Student: The target is the sulfurtransferase TusB: MMNKSLYLLQSSFSATPAALEKLAQVYGPEDSVVLMGESVLQFQQPFLQRLDRIYVLDTDAEILAGQTSEHMQIISYAEFADLCLNYSRCIRLN

The starting antibody Fv is: VH: QITLKESGPTLVKPTQTLTLTCTFSGFPPPTLPVIDSWIRQPPGKALEWLASIYTRGTKYYNPSLKSRLTVTKDTSKNQVVLTMTNMDPVDTATYYCARSDYLGSVYWGQGTLVTVSS VL: DIQMTQSPSSLSTSVGDRVTITCRASQDIYTLLAWYQQKPGKAPKLLIYDADNLASGVASRFSGSGSGTDFTFTISSLQPEDVATYFCQQDFSRHWTFGQGTKLEIK

The two are predicted to dock like this:
Amino acid sequence: MMNKSLYLLQSSFSATPAALEKLAQVYGPEDSVVLMGESVLQFQQPFLQRLDRIYVLDTDAEILAGQTSEHMQIISYAEFADLCLNYSRCIRLN
Amino acid sequence: QITLKESGPTLVKPTQTLTLTCTFSGFPPPTLPVIDSWIRQPPGKALEWLASIYTRGTKYYNPSLKSRLTVTKDTSKNQVVLTMTNMDPVDTATYYCARSDYLGSVYWGQGTLVTVSS
Amino acid sequence: DIQMTQSPSSLSTSVGDRVTITCRASQDIYTLLAWYQQKPGKAPKLLIYDADNLASGVASRFSGSGSGTDFTFTISSLQPEDVATYFCQQDFSRHWTFGQGTKLEIK
């Protein structure tokens, strides 16, 4: 069984950089991150841009106003639920 | 000591397939995601990125060369392999492998000159 | 793909002089820009990452600045060992692109 975590990042715009610093301390090679709420506006942060893939909920992607990145995958809530099933745990970062 | 070393043929004929191997030595057990990349540099010209492979196998290719490139890795041998089909004299270059991490650190191999000529 | 345009293509200046090299991206790359030094026959060496962060072990006379599309690399006081070609690189996209380089010489 793979020991991998799905991180859920939902912080204010201004608090997101600090949350990403915490994430960088614990993020493993098989982990993934879902951006939610205002955190999606920080998709350009260097840590996120160096990942092979980041996830964004479709309901939150509207605030991006068409800004995208090739490694950004916009997912429905149903797809998010399926994604969670593929990980050993889901961890909310605040 | 951390090293990356490119190996493979130094002379290739037009239309042949080039296979290059990057071997990683001295890296500590990985606790971070890494990106392994191939970059080439024709003599006297700019660097050109070819392909990258991420820790969990995600791959990205230079769009202008994508049909000719394949990148794979063998974690048991600590190797990343580039295959480039249908070589042409314009592909003559020094080929580098590099490893980068999510903190912006990059390690480069010494490079290997590949000459494509009849 | 994102085009990186460097200026000047070559530069000849004196020891102790301030050197400035610019790089322009064809689209917004935020701060995801690196500067490399390359000496003849050697692999590139990372000097600056994320536009303005000095890489480990790199002399403090090197610096970078900028965001968006316009970026600047500076050597505050040129030393003889700084003779090299310098490249910018964007890593905002998964498809890395490099500037064409600036050849720096002493004279």

Tutor: The structures and binding effects we discuss may be plausible, but all are computed, not measured.

Student: Numbering each chain sequentially, would you keep the light R94Y mutant or drop it?

Tutor: Drop it; predicted binding suffers badly. Light R94, in CDR-L3, hydrogen-bonds to the backbone of target Q49 and lies against E70 and H71. With tyrosine, no reliable binding pose emerges. A rigid, neutral ring probably cannot mimic that flexible, positive side chain.

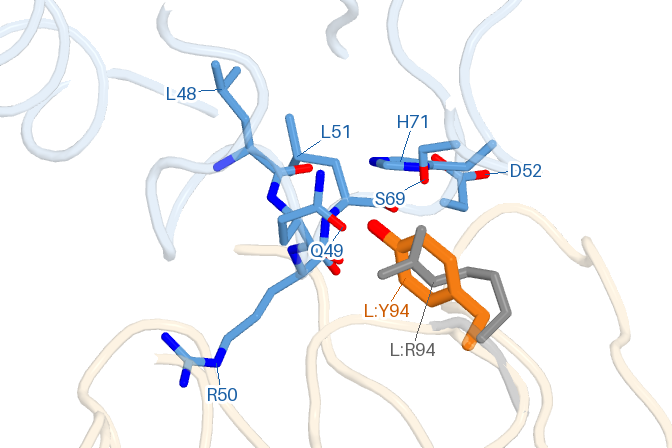
Light R94Y is overlaid on the baseline pose near target Q49, L51 and H71, with the old side chain gray, the new one orange and target residues blue. Here and below, any dashes link polar atoms that lie close in one sampled model; the discussion ignores those that don't recur across predictions.

Student: Does light Y30N bring stronger binding than the baseline's?

Tutor: No, modelled binding weakens. This CDR-L1 tyrosine rests on target Q44 and hydrogen-bonds to Q67, whereas asparagine only grazes Q44, apparently lacking the reach. Light F92 also shifts from target Q49 to Q44.

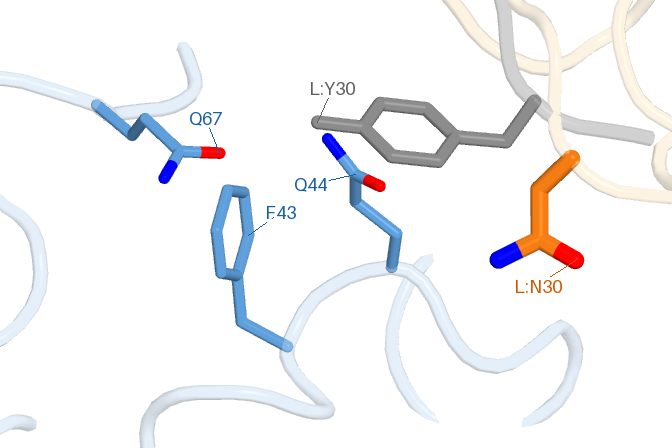
Light Y30N appears with target F43, Q44 and Q67.

Student: Would you expect heavy R56Q to help the binder engage?

Tutor: No, it should hinder engagement severely. Heavy R56, in CDR-H2, forms a salt bridge with target D52 and hydrogen-bonds to S32 and the D31 backbone. The mutant cannot be placed with confidence, probably because the shorter, uncharged glutamine cannot sustain that network.

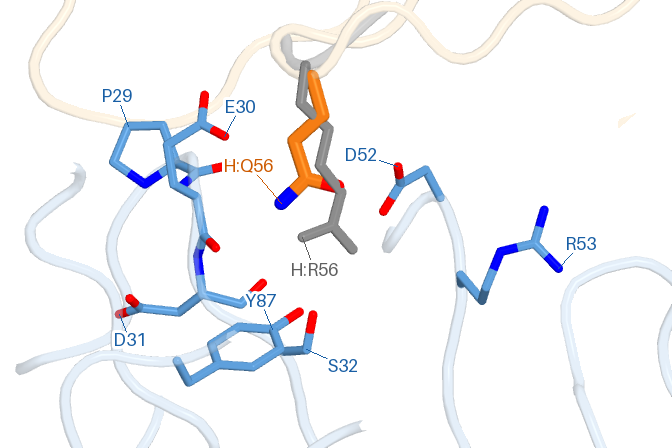
Heavy R56Q is overlaid on the baseline pose near target D31, S32 and D52.

Student: Does the light R94N mutant lose affinity?

Tutor: Yes, much predicted affinity is lost, and its pose is uncertain. Asparagine can donate hydrogen bonds, but it carries no charge and may fall short of the target Q49 backbone that arginine reaches.

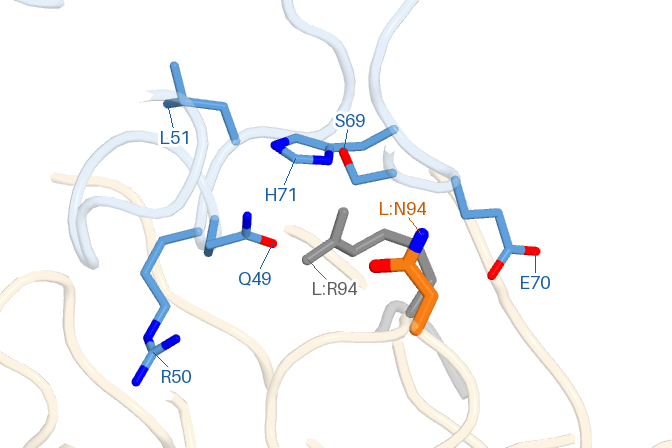
Light R94N appears with target Q49, E70 and H71.

Student: What does heavy I35L do to the interaction?

Tutor: It loosens the modelled interaction greatly, leaving no dependable pose. Heavy I35, in CDR-H1, only brushes target R50, so contacts don't explain the loss. Isoleucine's branching may help support the neighbouring loops.

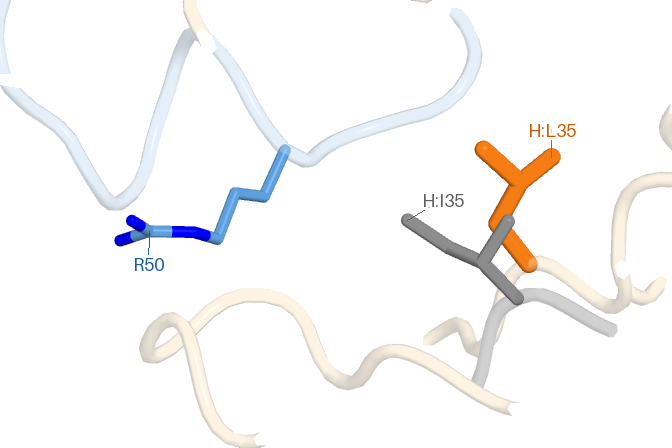
Heavy I35L is overlaid on the baseline pose beside target R50.

Student: Could heavy E35, through the edit I35E, give a tighter hold?

Tutor: No, a far looser hold is predicted. Glutamate might seem a natural partner for target R50, yet no convincing complex forms. Since leucine also fares badly, this position seems to need isoleucine's particular shape.

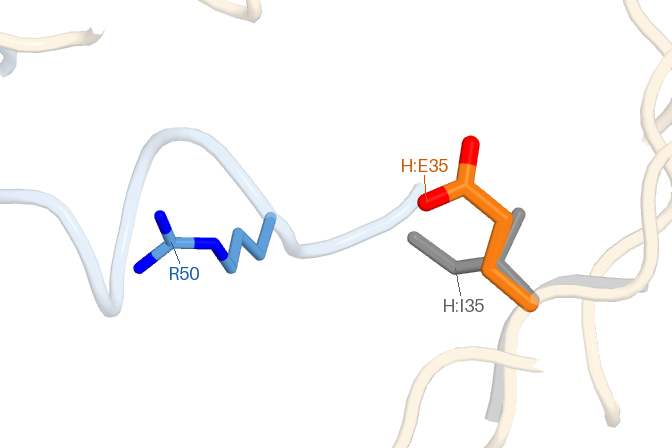
Heavy I35E is overlaid on the baseline pose beside target R50.

Student: Would you keep heavy T58V or drop it?

Tutor: Drop it; computed binding suffers greatly. This CDR-H2 threonine sits against target D52 and hydrogen-bonds to it, while the valine mutant has no settled pose. Valine is similar in shape but has a methyl in place of the hydroxyl, suggesting that the hydrogen bond matters.

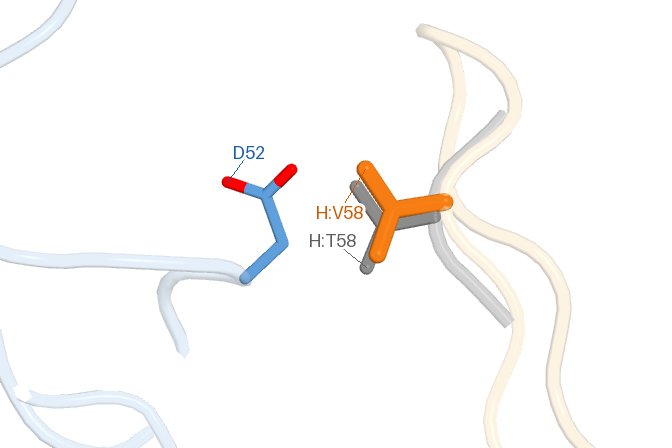
Heavy T58V is overlaid on the baseline pose beside target D52.

Student: Does light D50W make binding stronger than the baseline's?

Tutor: No, predicted binding is about the same, so the aspartate stays. Light D50, in CDR-L2, touches target P46 and forms a salt bridge with target R50. Tryptophan lies against both, and heavy D101 gains a backbone hydrogen bond to that arginine. These contacts may offset the lost charge pair.

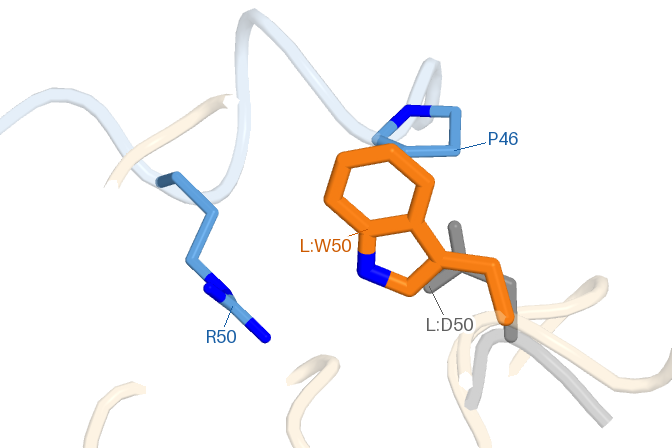
Light D50W appears with target P46 and R50.

Student: Should heavy R56H help engagement?

Tutor: No, it is expected to hinder it greatly, and no trustworthy pose remains. Histidine is shorter than arginine and mostly neutral, so it probably cannot link target D31, S32 and D52.

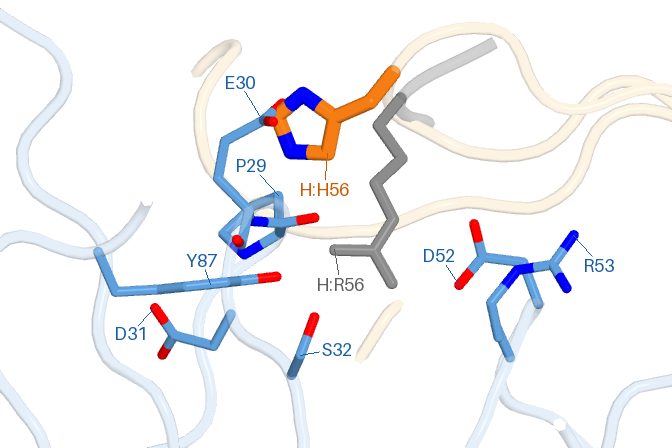
Heavy R56H is overlaid on the baseline pose near target D31, S32 and D52.

Student: Does heavy L103Y cost affinity?

Tutor: Yes, computed affinity falls sharply, with no clear binding arrangement. Heavy L103, in CDR-H3, hardly meets target R50, so contacts offer little explanation. The larger ring might disturb the loop's shape.

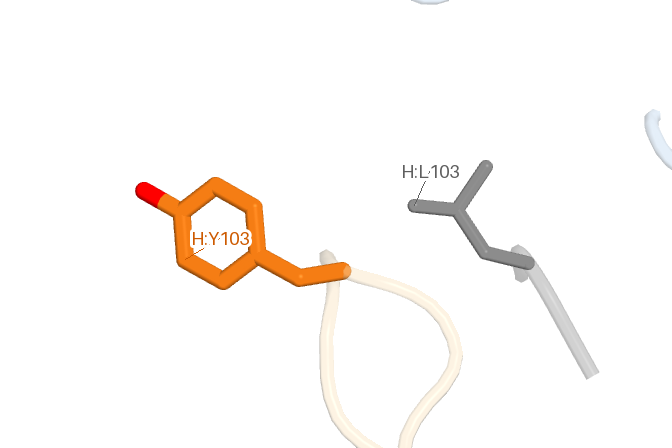
Heavy L103Y is overlaid on the baseline pose, with no target residue close enough to draw.

Student: Say what heavy R56Y does to the interaction.

Tutor: It loosens the predicted interaction drastically, and the pose becomes unreliable. Like glutamine and histidine, tyrosine can hydrogen-bond, so the site around target D52 seems to demand arginine's charge and geometry as well.

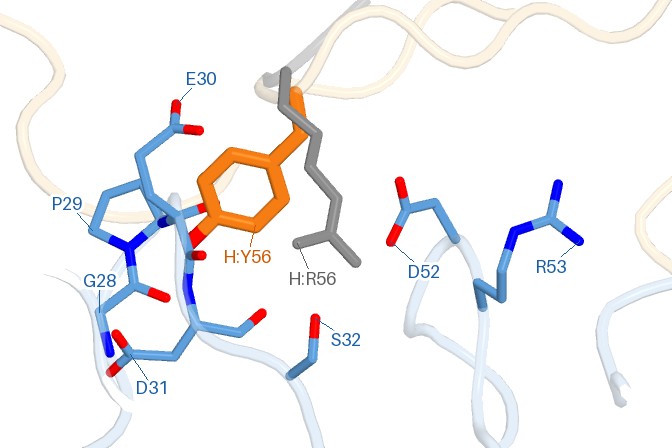
Heavy R56Y is overlaid on the baseline pose near target D31, S32 and D52.

Student: Could light R94K give the binder a tighter hold?

Tutor: Yes, a tighter hold is predicted, and this mutant becomes the baseline. Lysine keeps the hydrogen bond to the target Q49 backbone and the contact with H71. It gives up E70 but adds a hydrogen bond to the L51 backbone. Unlike tyrosine or asparagine, it preserves a long, positive side chain, and its compact tip may fit between backbone carbonyls better than arginine's.

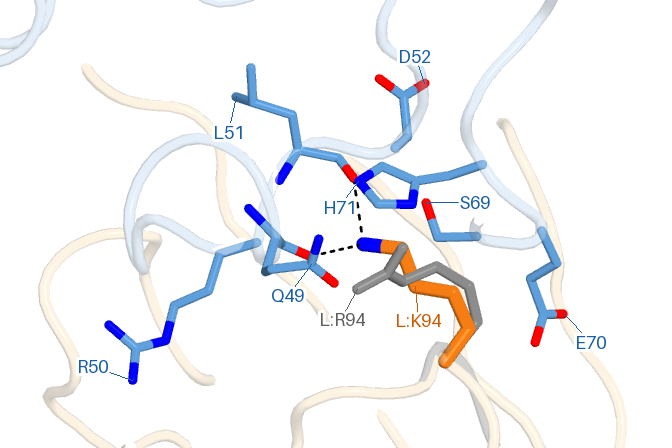
Light R94K appears with target Q49, L51, E70 and H71.

Student: On that baseline, would you keep heavy D101G or drop it?

Tutor: Drop it; modelled binding suffers heavily, and the binder's placement is uncertain. Heavy D101 makes only glancing contact with target R50, too little to explain this. Glycine may leave CDR-H3 too flexible.

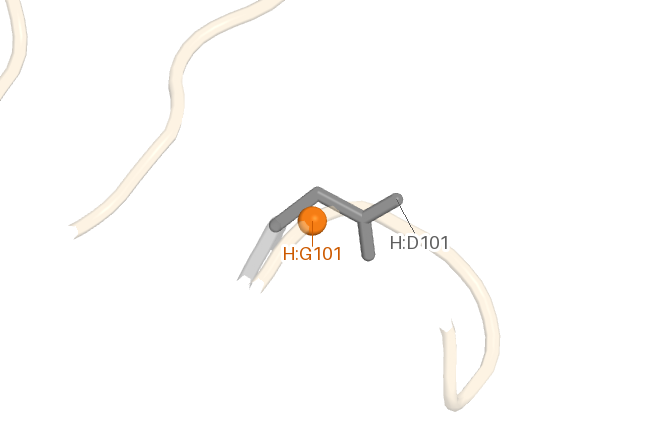
Heavy D101G is overlaid on the baseline pose, with no target residue close enough to draw.

Student: Does light D91S produce stronger binding than the baseline's?

Tutor: No, computed binding roughly matches it, so the edit is not carried forward. This CDR-L3 aspartate forms a salt bridge with target R50, while serine makes no lasting target contact. Heavy P33 gains contact with target G28, and heavy Y102 with target R50, which may compensate.

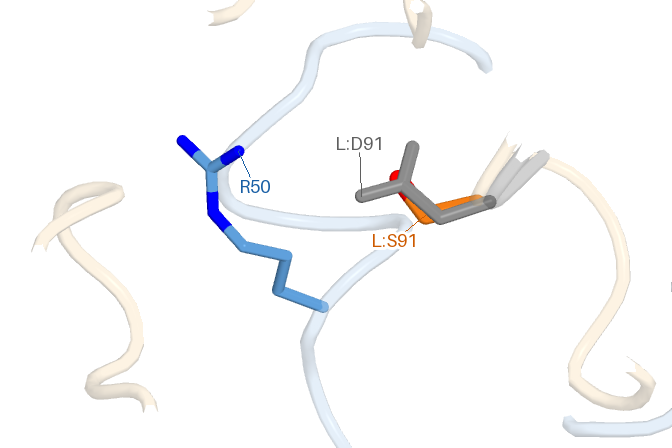
Light D91S appears with target R50.

Student: Would you expect heavy Y102P to help the binder engage?

Tutor: Yes, it should help greatly, and it joins the baseline. Before the edit, this CDR-H3 tyrosine touches target A24 and F47, hydrogen-bonds to the A24 backbone, and uses its own backbone to bond with R50. Proline loses A24, keeps the F47 and R50 interactions, and adds contact with L51. Heavy L32 also settles against target F47, and heavy T55 against target P29. The small, nonpolar ring may stiffen the loop and let the binder sit more snugly on this hydrophobic patch.

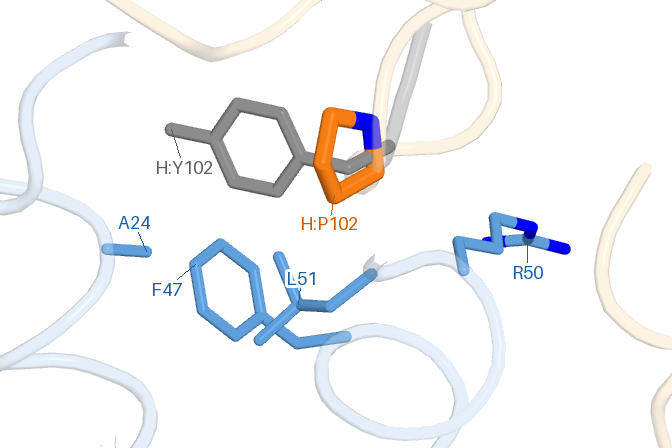
Heavy Y102P appears with target A24, F47, R50 and L51.

Student: Which design comes out best overall?

Tutor: The one carrying light R94K/heavy Y102P, which is predicted to bind far better than the start: VH: QITLKESGPTLVKPTQTLTLTCTFSGFPPPTLPVIDSWIRQPPGKALEWLASIYTRGTKYYNPSLKSRLTVTKDTSKNQVVLTMTNMDPVDTATYYCARSDPLGSVYWGQGTLVTVSS VL: DIQMTQSPSSLSTSVGDRVTITCRASQDIYTLLAWYQQKPGKAPKLLIYDADNLASGVASRFSGSGSGTDFTFTISSLQPEDVATYFCQQDFSKHWTFGQGTKLEIK

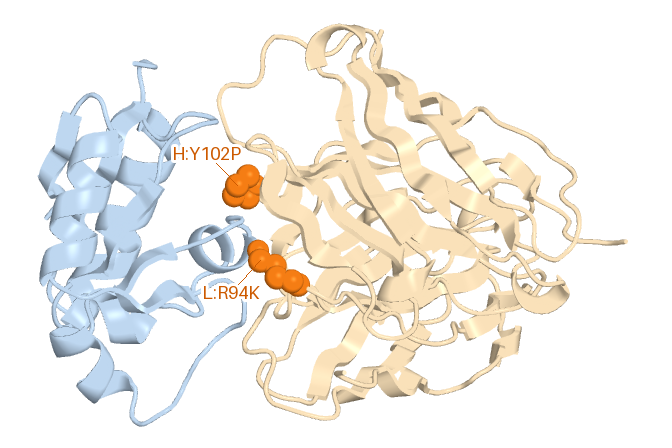
The whole final complex shows the target in pale blue and the binder in pale orange, with light K94 and heavy P102 as orange spheres.

Student: What does this target want from a binder?

Tutor: The predictions favor precise polar partners around target D52: arginine at heavy 56 and threonine's hydroxyl at heavy 58. They favor lysine at light 94 for the backbone of target Q49 and L51, proline at heavy 102 against target F47 and L51, and tyrosine over asparagine at light 30, beside target Q44.

The salt bridges to target R50 look more negotiable, since light D50W and light D91S are each tolerated, though they are not tried together. The predictions argue against neutral replacements at heavy 56 or light 94. They also favor leaving heavy I35, D101 and L103 alone, because a residue that scarcely meets the target is not necessarily free to change.